# An antibody Fv against a bacterial DRTGG domain

The binder covered a mostly helical surface of a bacterial DRTGG domain-containing protein. Hydrophobic side chains lay beside an arginine, while a neighbouring stretch offered glutamates, histidines and a serine.

Target sequence: MKLSHIREILKAEVLVGKEKLDSFVVTGTASDLMSDMLRGPTSGSVLLTGLNNIQVIRTSVISGVTAVVLVRNKKPTEEMISHAAEHDLPLLSTPYTMYSACGRLYREGLRGVEKTQSRAQGTNKG

Starting Fv: VH: QVQLVQSGAEVKKPGASVKVSCKAFGYEFLKRSLHWVRQAPGQGLEWVGWISLGLGLTNYAQKFQGRVTMTRDTSISTAYMELSRLRSDDTAVYYCARESRGIAGLAIWGQGTMVTVSS VL: DIQMTQSPSSVSASVGDRVTIACRASESIELFLNWYQQRPGKAPQLLIYAASRLHSGVPSRFSGSGSGTDFTLTINSLQPEDFATYYCQQSLSTPYTFGGGTKLEIK

Folding the sequences together gives this model.
């Protein structure tokens, strides 16, 4: 799914990375726990999050996500915008809530990260 | 090639100010943040602060708050760090440095600027 | 501020030795730890970022490990060019503090 299509589905404002809207997104992930992102393979994913801080951007850079979408029309700080631009990381904001944004993308065929993580997930039962 | 080229060595008296420049070579100056790091002779590295070159947003280590000012001139792709009310313990090499895309670490460093503060 | 503590402050070793340098953060920095090498008279050079990821062009004899508060830099088969001072740095939150450094001297 192209990031430009995700933008259209989510009615998203592009805050950083308009030049990368033709990038392909393989999976979607949604989390407000940065530790989950650090543990899982999120390369090629779009991240949906309600967190609005610089650690979201820094975590996304090292986890290799394709783009970050802030939910509930949240506006990133100038520091977040600067860091995202520095690492060529697209940053978007959607008016939708997390559940609604996830559902809209899933309905359009964007799958979760389980396709990437399914081999390791059997050891995480707790 | 991304390069950071700093101004030359300076000798100052206590109570004076110094302004160190860092010129960036590359097309993406405004998309970058620039960090300043200093090193007193025989001592370790000390983070001074950073500036968002596009927005002019700054963050200073508490130790330098009120004495340091970081600025930039976007027309000549140059950043500046000014340190005022100099003391002898401000004698150090001052580096500018930045991260590279996808790397959460200071991958690109200027050559350093020696600032000597002596009576 | 997050304080970074390195140990040892210096180490003497021979070419071919395995050297291990420790870095401890005063609070969890997850994986946001960088390692730098500084040769005498030179600017620091990034070796490792995100605790264990080798920067481009860094020899494979360098490795990093750890997470949370305790981190290790390992140099396998020490070479003469590895005579330098090594610094850790946390990159989770400002101020992005450095460790005190470890001077590696070759016998």
């Amino acid at each position: 799914m192209k990031l430009s299509h995700i933008r259209e589905i989510l009615k998203a404002e592009v805050l950083v990375g308009k030049e990368k809207l033709d990038s392909f997104v393989v999976t979607g992930t949604a989390s407000d726990l940065m530790s989950d992102m650090l543990r899982g393979p999120t390369s090629g994913s779009v991240l949906l999050t309600g967190l609005n801080n610089i650690q979201v951007i820094r975590t996304s850079v090292i986890s290799g996500v394709t783009a970050v979408v802030l939910v509930r029309n949240k506006k990133p700080t100038e520091e977040m915008i600067s860091h995202a631009a520095e690492h060529d990381l697209p940053l978007l904001s959607t008016p939708y809530t997390m559940y609604s944004a996830c559902g809209r993308l899933y309905r359009e065929g964007l799958r979760g990260v389980e396709k990437t993580q399914s081999r390791a997930q059997g050891t995480n039962k707790g | 090639q991304v390069q950071l080229v700093q101004s030359g060595a300076e000798v100052k008296k206590p109570g004076a100010s110094v302004k160190v420049s860092c010129k960036a070579f590359g097309y993406e100056f405004l998309k970058r943040s620039l960090h300043w790091v200093r090193q007193a002779p025989g001592q370790g590295l000390e983070w001074v602060g950073w500036i968002s070159l596009g927005l002019g947003l700054t963050n200073y280590a508490q130790k330098f708050q009120g004495r340091v000012t970081m600025t930039r001139d976007t027309s000549i792709s140059t950043a500046y760090m000014e340190l005022s009310r100099l003391r002898s313990d401000d004698t150090a090499v001052y580096y500018c440095a930045r991260e590279s895309r996808g790397i959460a670490g200071l991958a690109i460093w200027g050559q350093g600027t020696m600032v000597t503060v002596s009576s | 501020d997050i304080q970074m503590t390195q140990s040892p402050s210096s180490v003497s070793a021979s070419v071919g030795d395995r050297v291990t340098i420790a870095c401890r953060a005063s609070e969890s920095i997850e994986l946001f730890l960088n390692w730098y090498q500084q040769r005498p008279g030179k600017a620091p050079q990034l070796l490792i970022y995100a605790a264990s990821r080798l920067h481009s062009g860094v020899p494979s004899r360098f490795s990093g490990s750890g997470s949370g508060t305790d981190f290790t830099l390992t140099i396998n088969s020490l070479q003469p060019e590895d005579f330098a001072t090594y610094y850790c740095q946390q990159s989770l939150s400002t101020p992005y503090t450095f460790g005190g450094g470890t001077k590696l001297e070759i016998k």

The structures were computed, and every effect on binding came from a model's assessment of the predicted interface, with nothing measured. Numbering runs sequentially along each chain rather than by an antibody scheme. Binder residues are marked VH or VL, and unmarked residues are the target's. Each round began from the best design so far, called the parent sequence.

## Round 1: VH I103L/VL F32N

VH Ile103 grazed Val61 and His87, while VL Phe32 lay against Arg58, Thr59 and Ile62. With leucine and asparagine in their places, predicted binding was greatly reduced. The model could not place the Fv reliably. Losing the ring's hydrophobic cover may have mattered, but the changes were not separated.

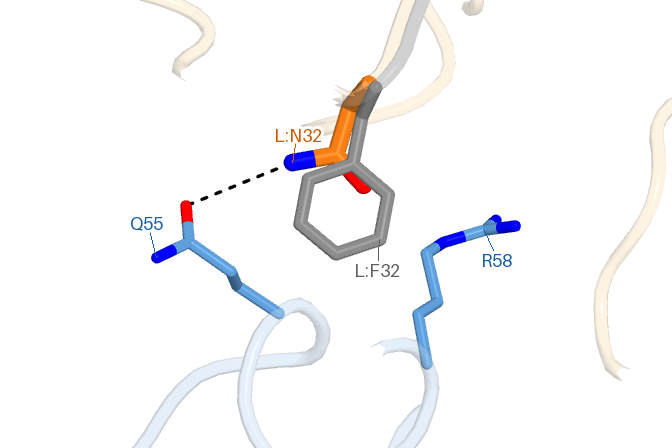
VL F32N near Gln55 and Arg58, with the old binder overlaid on the new pose, the old side chain gray, the new orange and target residues blue. The close-ups each come from a single predicted structure, whose polar contacts are dashed; the description keeps to bonds found in a majority of the models.

## Round 2: VH S52D

VH Ser52, in CDR-H2, hydrogen-bonded to Ser82. Aspartate there made a far poorer predicted binder with no dependable pose. A carboxylate was probably ill suited to a helix already bearing Glu78, Glu79 and Glu86.

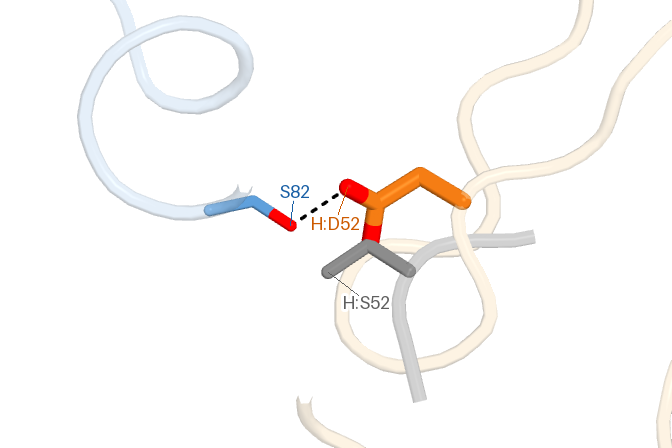
VH S52D beside Ser82.

## Round 3: VL Y96D

VL Tyr96 only brushed Arg58 and Glu79. Predicted binding was sharply reduced with aspartate, and the docking became uncertain. Such light contacts did not explain the loss, though the ring may have supported nearby loops.

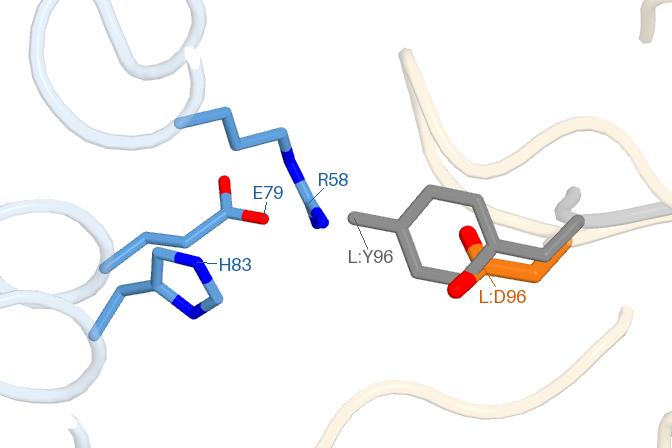
VL Y96D with Arg58, Glu79 and His83.

## Round 4: VH A104P

VH Ala104, in CDR-H3, rested on Ile62. Proline left predicted binding essentially unchanged and was not kept. It met the same isoleucine, apparently adding little packing, while VH Lys31 gained a salt bridge to Asp88.

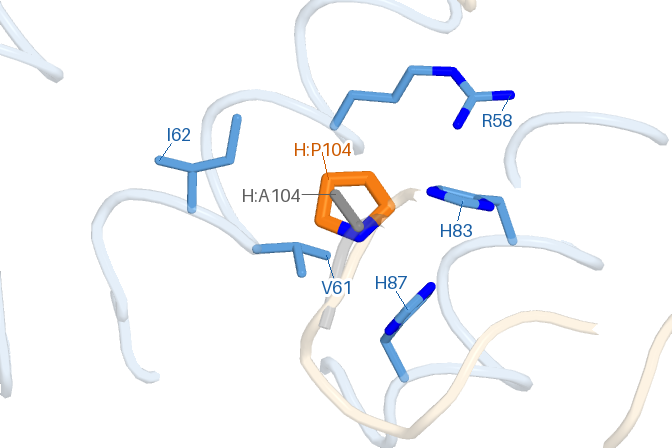
VH A104P among Arg58, Val61, Ile62 and His87.

## Round 5: VH R32F/VH G102S

VH Arg32 leaned on Glu86 and hydrogen-bonded to its backbone, and the backbone of VH Gly102 bonded to His87. The double change gave a much poorer predicted binder that could not be docked confidently. A side chain replacing the glycine might have disturbed the loop, although the phenylalanine could also have been responsible.

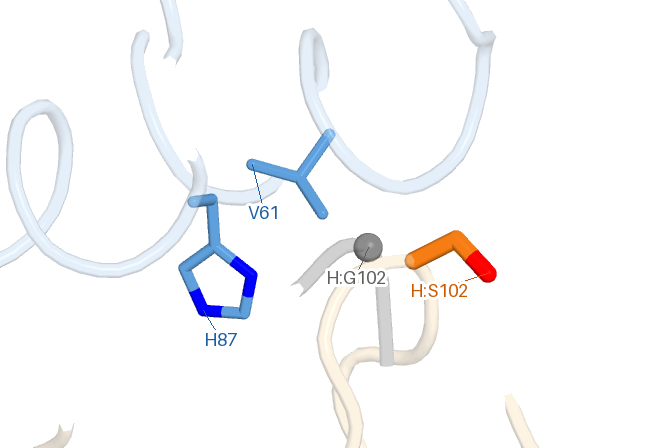
VH G102S near Val61 and His87.

## Round 6: VH R101L/VL F32W

VH Arg101 lay against His87 and formed a salt bridge with Asp88, close to the like charge of Lys20. VL Phe32 covered Arg58, Thr59 and Ile62. Leucine and tryptophan together reduced predicted binding and left the pose unresolved. Either the missing salt bridge or the bulkier ring was a plausible cause.

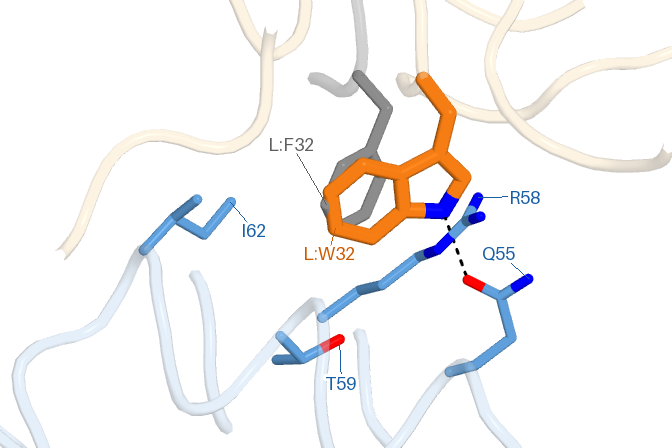
VL F32W with Gln55, Arg58, Thr59 and Ile62.

## Round 7: VL E30Y/VL F32D

Both changes fell in CDR-L1, where VL Glu30 skimmed Leu38 and VL Phe32 sat on Arg58, Thr59 and Ile62. Predicted binding was greatly reduced, and no trustworthy complex emerged. Aspartate may have put charge against the nonpolar Ile62, but the tyrosine's share was unknown.

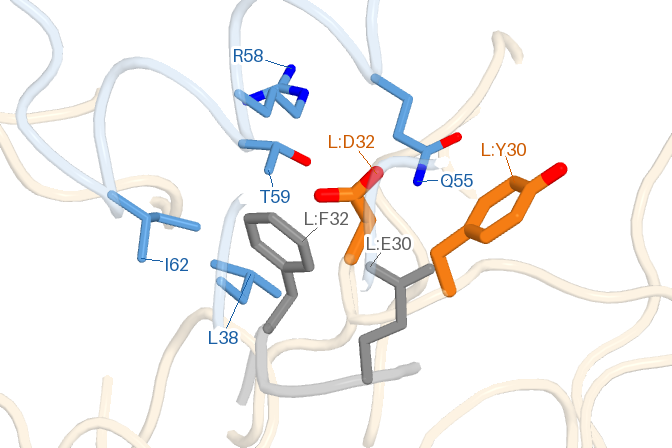
VL E30Y/VL F32D near Leu38, Arg58, Thr59 and Ile62.

## Round 8: VH R32N/VH G102L

Asparagine replaced VH Arg32, which bonded to the Glu86 backbone, and leucine replaced VH Gly102, whose backbone bonded to His87. The variant was a far poorer predicted binder, with uncertain placement. As in round 5, the result fitted a need for glycine's small size or flexibility without proving it.

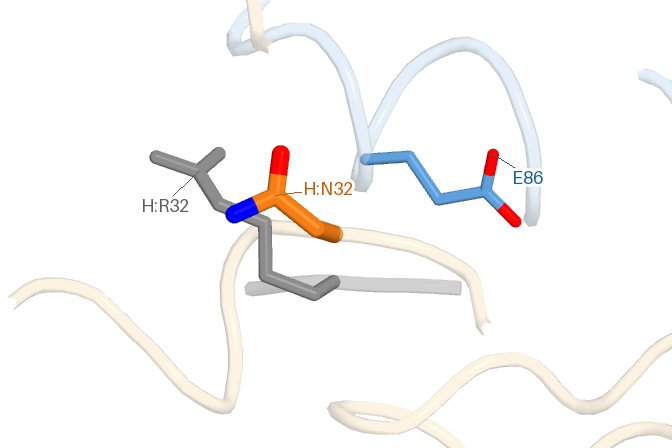
VH R32N beside Glu86, with the old binder overlaid on the new pose.

## Round 9: VH A104I

The small VH Ala104 touched Ile62. Isoleucine improved predicted binding and entered the parent sequence. It reached Arg58 and Val61 as well as Ile62, probably filling space that alanine and proline had left open.

Elsewhere, VH Lys31 switched its salt bridge from Glu19 to Asp88, VH Ser33 lost its hydrogen bond to Ser82, and VH Leu57 came away from Glu79.

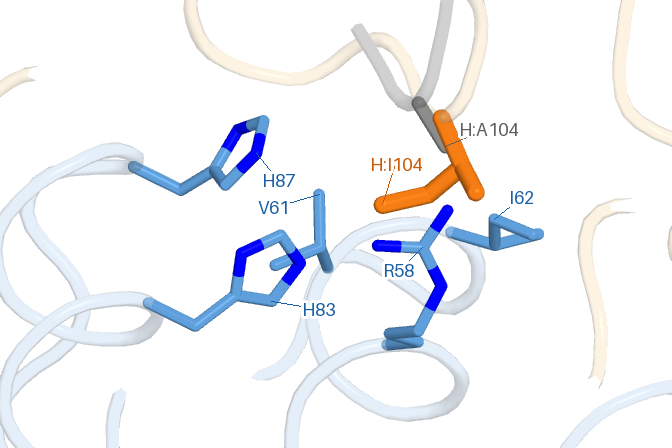
VH A104I among Arg58, Val61, Ile62 and His87.

## Round 10: VH E99D/VL R53S

VH Glu99 formed a salt bridge with Arg58 and a hydrogen bond with His87, despite the nearby Glu86. VL Arg53 lay on Ile62 and bonded to its backbone. Shortening both side chains greatly reduced predicted binding. No reliable pose remained, perhaps because one or both replacements could not reach the old partners.

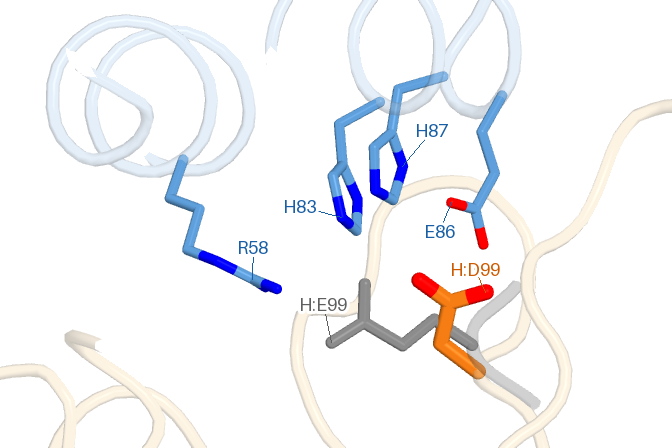
VH E99D with Arg58, His83, Glu86 and His87.

## Round 11: VH R32Y/VL F32L

VH Arg32 still bonded to the Glu86 backbone, and VL Phe32 contacted Arg58, Thr59 and Ile62. Tyrosine and leucine made a far better predicted binder, and both were carried forward.

VH Tyr32 lay against Glu86 without the hydrogen bond, and VL Leu32 kept only Ile62. VH Ile104 now reached His87 and VL Tyr96 settled on Arg58, while VL Leu92 lost a backbone hydrogen bond to Gln55. The smaller leucine may have let neighbouring loops seat more closely, but the gain belonged to the pair.

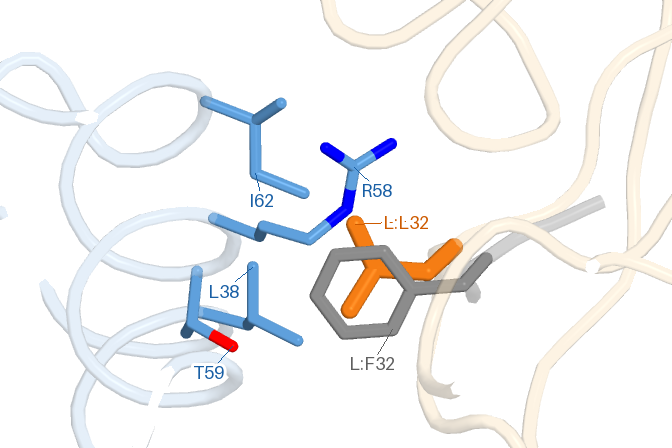
VL F32L with Leu38, Arg58, Thr59 and Ile62.

## Round 12: VH I104Y

VH Ile104 was nestled among Arg58, Val61, Ile62 and His87. With tyrosine, predicted binding was severely reduced and the model found no convincing arrangement. A space that tolerated alanine and proline and favored isoleucine was probably too tight for a phenol ring.

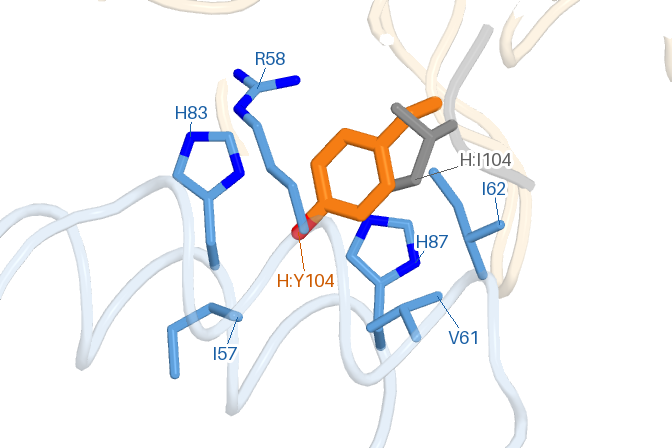
VH I104Y among Ile57, Arg58, Val61, Ile62 and His87.

## Round 13: VH K31R

VH Lys31 touched Glu86 and paired with Asp88. Predicted binding was about the same with arginine, so lysine stayed. Arginine preserved the salt bridge and traded the Glu86 contact for a hydrogen bond to the Ala85 backbone, suggesting that either positive side chain served.

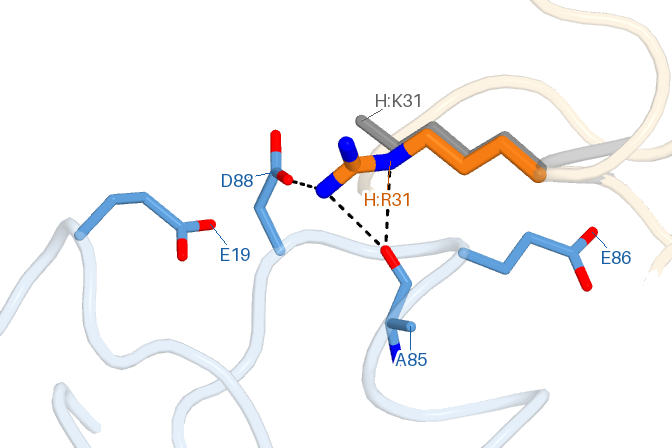
VH K31R near Glu19, Ala85, Glu86 and Asp88.

## Round 14: VL E30L

VL Glu30 by now lay against Ser35 and Leu38. The leucine variant was a better predicted binder and became the parent sequence. Leucine kept those contacts and added Met34, and VL Ser93 gained a hydrogen bond to Gln55. A patch of methionine and leucine likely suited a hydrocarbon side chain better than a carboxylate, which is costly to withdraw from water.

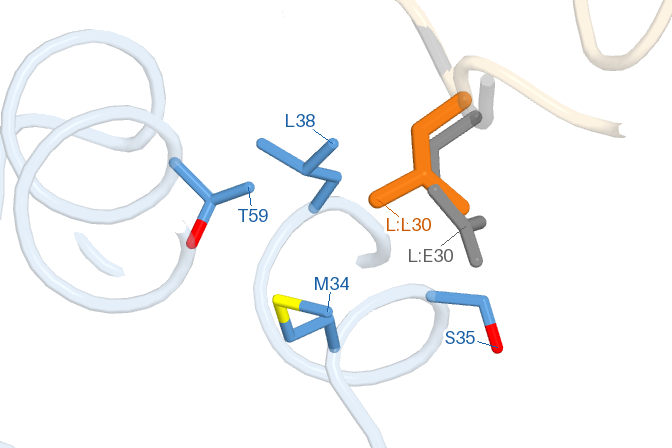
VL E30L with Met34, Ser35, Leu38 and Thr59.

## Round 15: VH L57V

In this parent sequence, VH Leu57 spanned Glu78 and Glu79. Valine made no appreciable difference to predicted binding and was not retained. It reached only Glu78, so the Glu79 contact seemed dispensable here. VH Arg101 also drew close to Lys20.

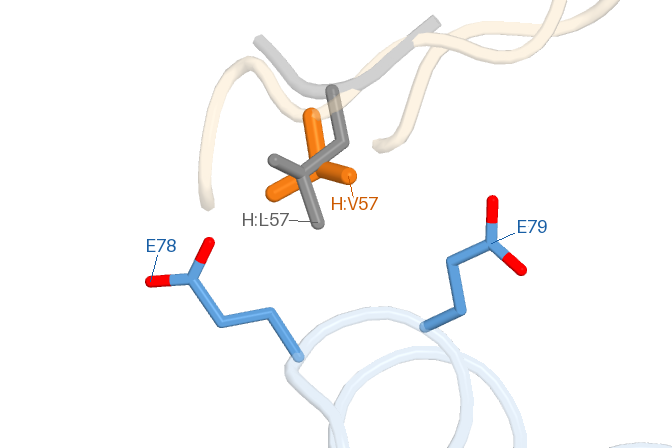
VH L57V beside Glu78 and Glu79.

## Round 16: VL L32F/VL R53L

VL Leu32 contacted Arg58 and Ile62, and VL Arg53 held Ile62 through packing and a bond to its backbone. Phenylalanine and leucine produced a much poorer predicted binder.

VL Phe32 regained its earlier contacts, but VL Leu53 made no lasting contact with the target. VH Ser100 and VH Ile104 lost their hold on His87, and VL Leu30 left Ser35. The returning ring, the missing arginine or both may have shifted the Fv.

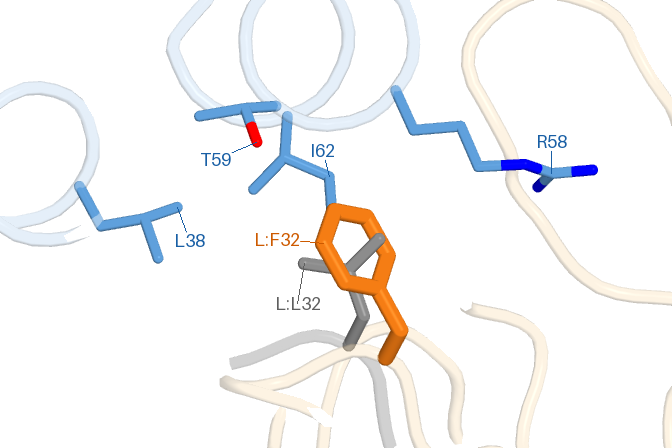
VL L32F with Leu38, Arg58, Thr59 and Ile62.

## Round 17: VL S91W/VL Y96Q

Both CDR-L3 residues engaged Arg58, VL Ser91 by a backbone hydrogen bond and VL Tyr96 by packing and hydrogen bonding. Predicted binding was greatly reduced with tryptophan and glutamine, which scarcely reached that arginine.

The VL Leu92 backbone picked up bonds to Gln55 and Arg58. However, VH Glu99 lost its Arg58 salt bridge, and both it and VH Ser100 lost their bonds to His87. The changes appeared to unsettle a polar network shared between the chains.

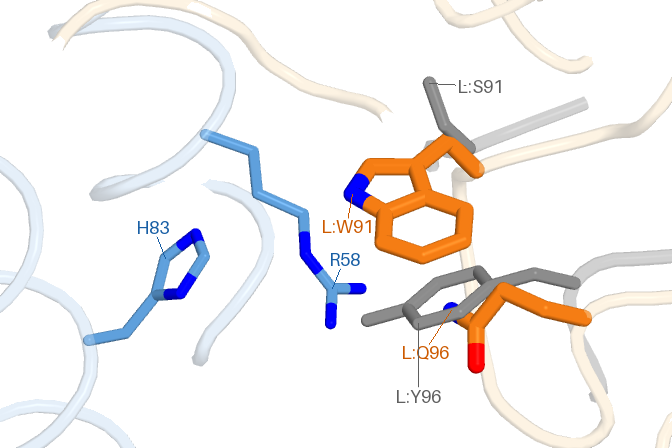
VL S91W/VL Y96Q near Arg58 and His83.

## The resulting design

The best design came from round 14. It carried VH R32Y/VH A104I/VL E30L/VL F32L and was a far better predicted binder than the start, with a confidently modelled interface.

Final Fv: VH: QVQLVQSGAEVKKPGASVKVSCKAFGYEFLKYSLHWVRQAPGQGLEWVGWISLGLGLTNYAQKFQGRVTMTRDTSISTAYMELSRLRSDDTAVYYCARESRGIIGLAIWGQGTMVTVSS VL: DIQMTQSPSSVSASVGDRVTIACRASESILLLLNWYQQRPGKAPQLLIYAASRLHSGVPSRFSGSGSGTDFTLTINSLQPEDFATYYCQQSLSTPYTFGGGTKLEIK

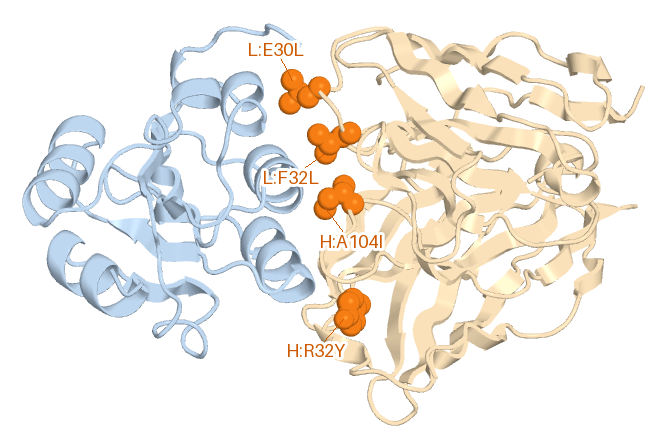
The whole final complex, with the target pale blue, the binder pale orange and side chains differing from the start as orange spheres.

## What this target wants

The predictions favored medium-sized aliphatic side chains on the hydrophobic surface: VH Ile104 against Val61 and Ile62, and VL Leu30 against Met34 and Leu38. They also favored VL Leu32 on Ile62 together with the aromatic VH Tyr32 on Glu86.

The polar interface centred on Arg58, held by VH Glu99, VL Tyr96 and the VL Ser91 backbone, and on His87, held by VH Glu99 and the backbones of VH Ser100 and VH Gly102. The positive VH Lys31 and VH Arg101 met Asp88, and the small, neutral VH Ser52 met Ser82.

The predictions argued against aspartate at VH 52 or VL 96 and against tyrosine at VH 104. They also favored leaving VH Glu99, VH Arg101, VH Gly102, VL Arg53 and VL Ser91 alone, though that evidence came only from paired changes.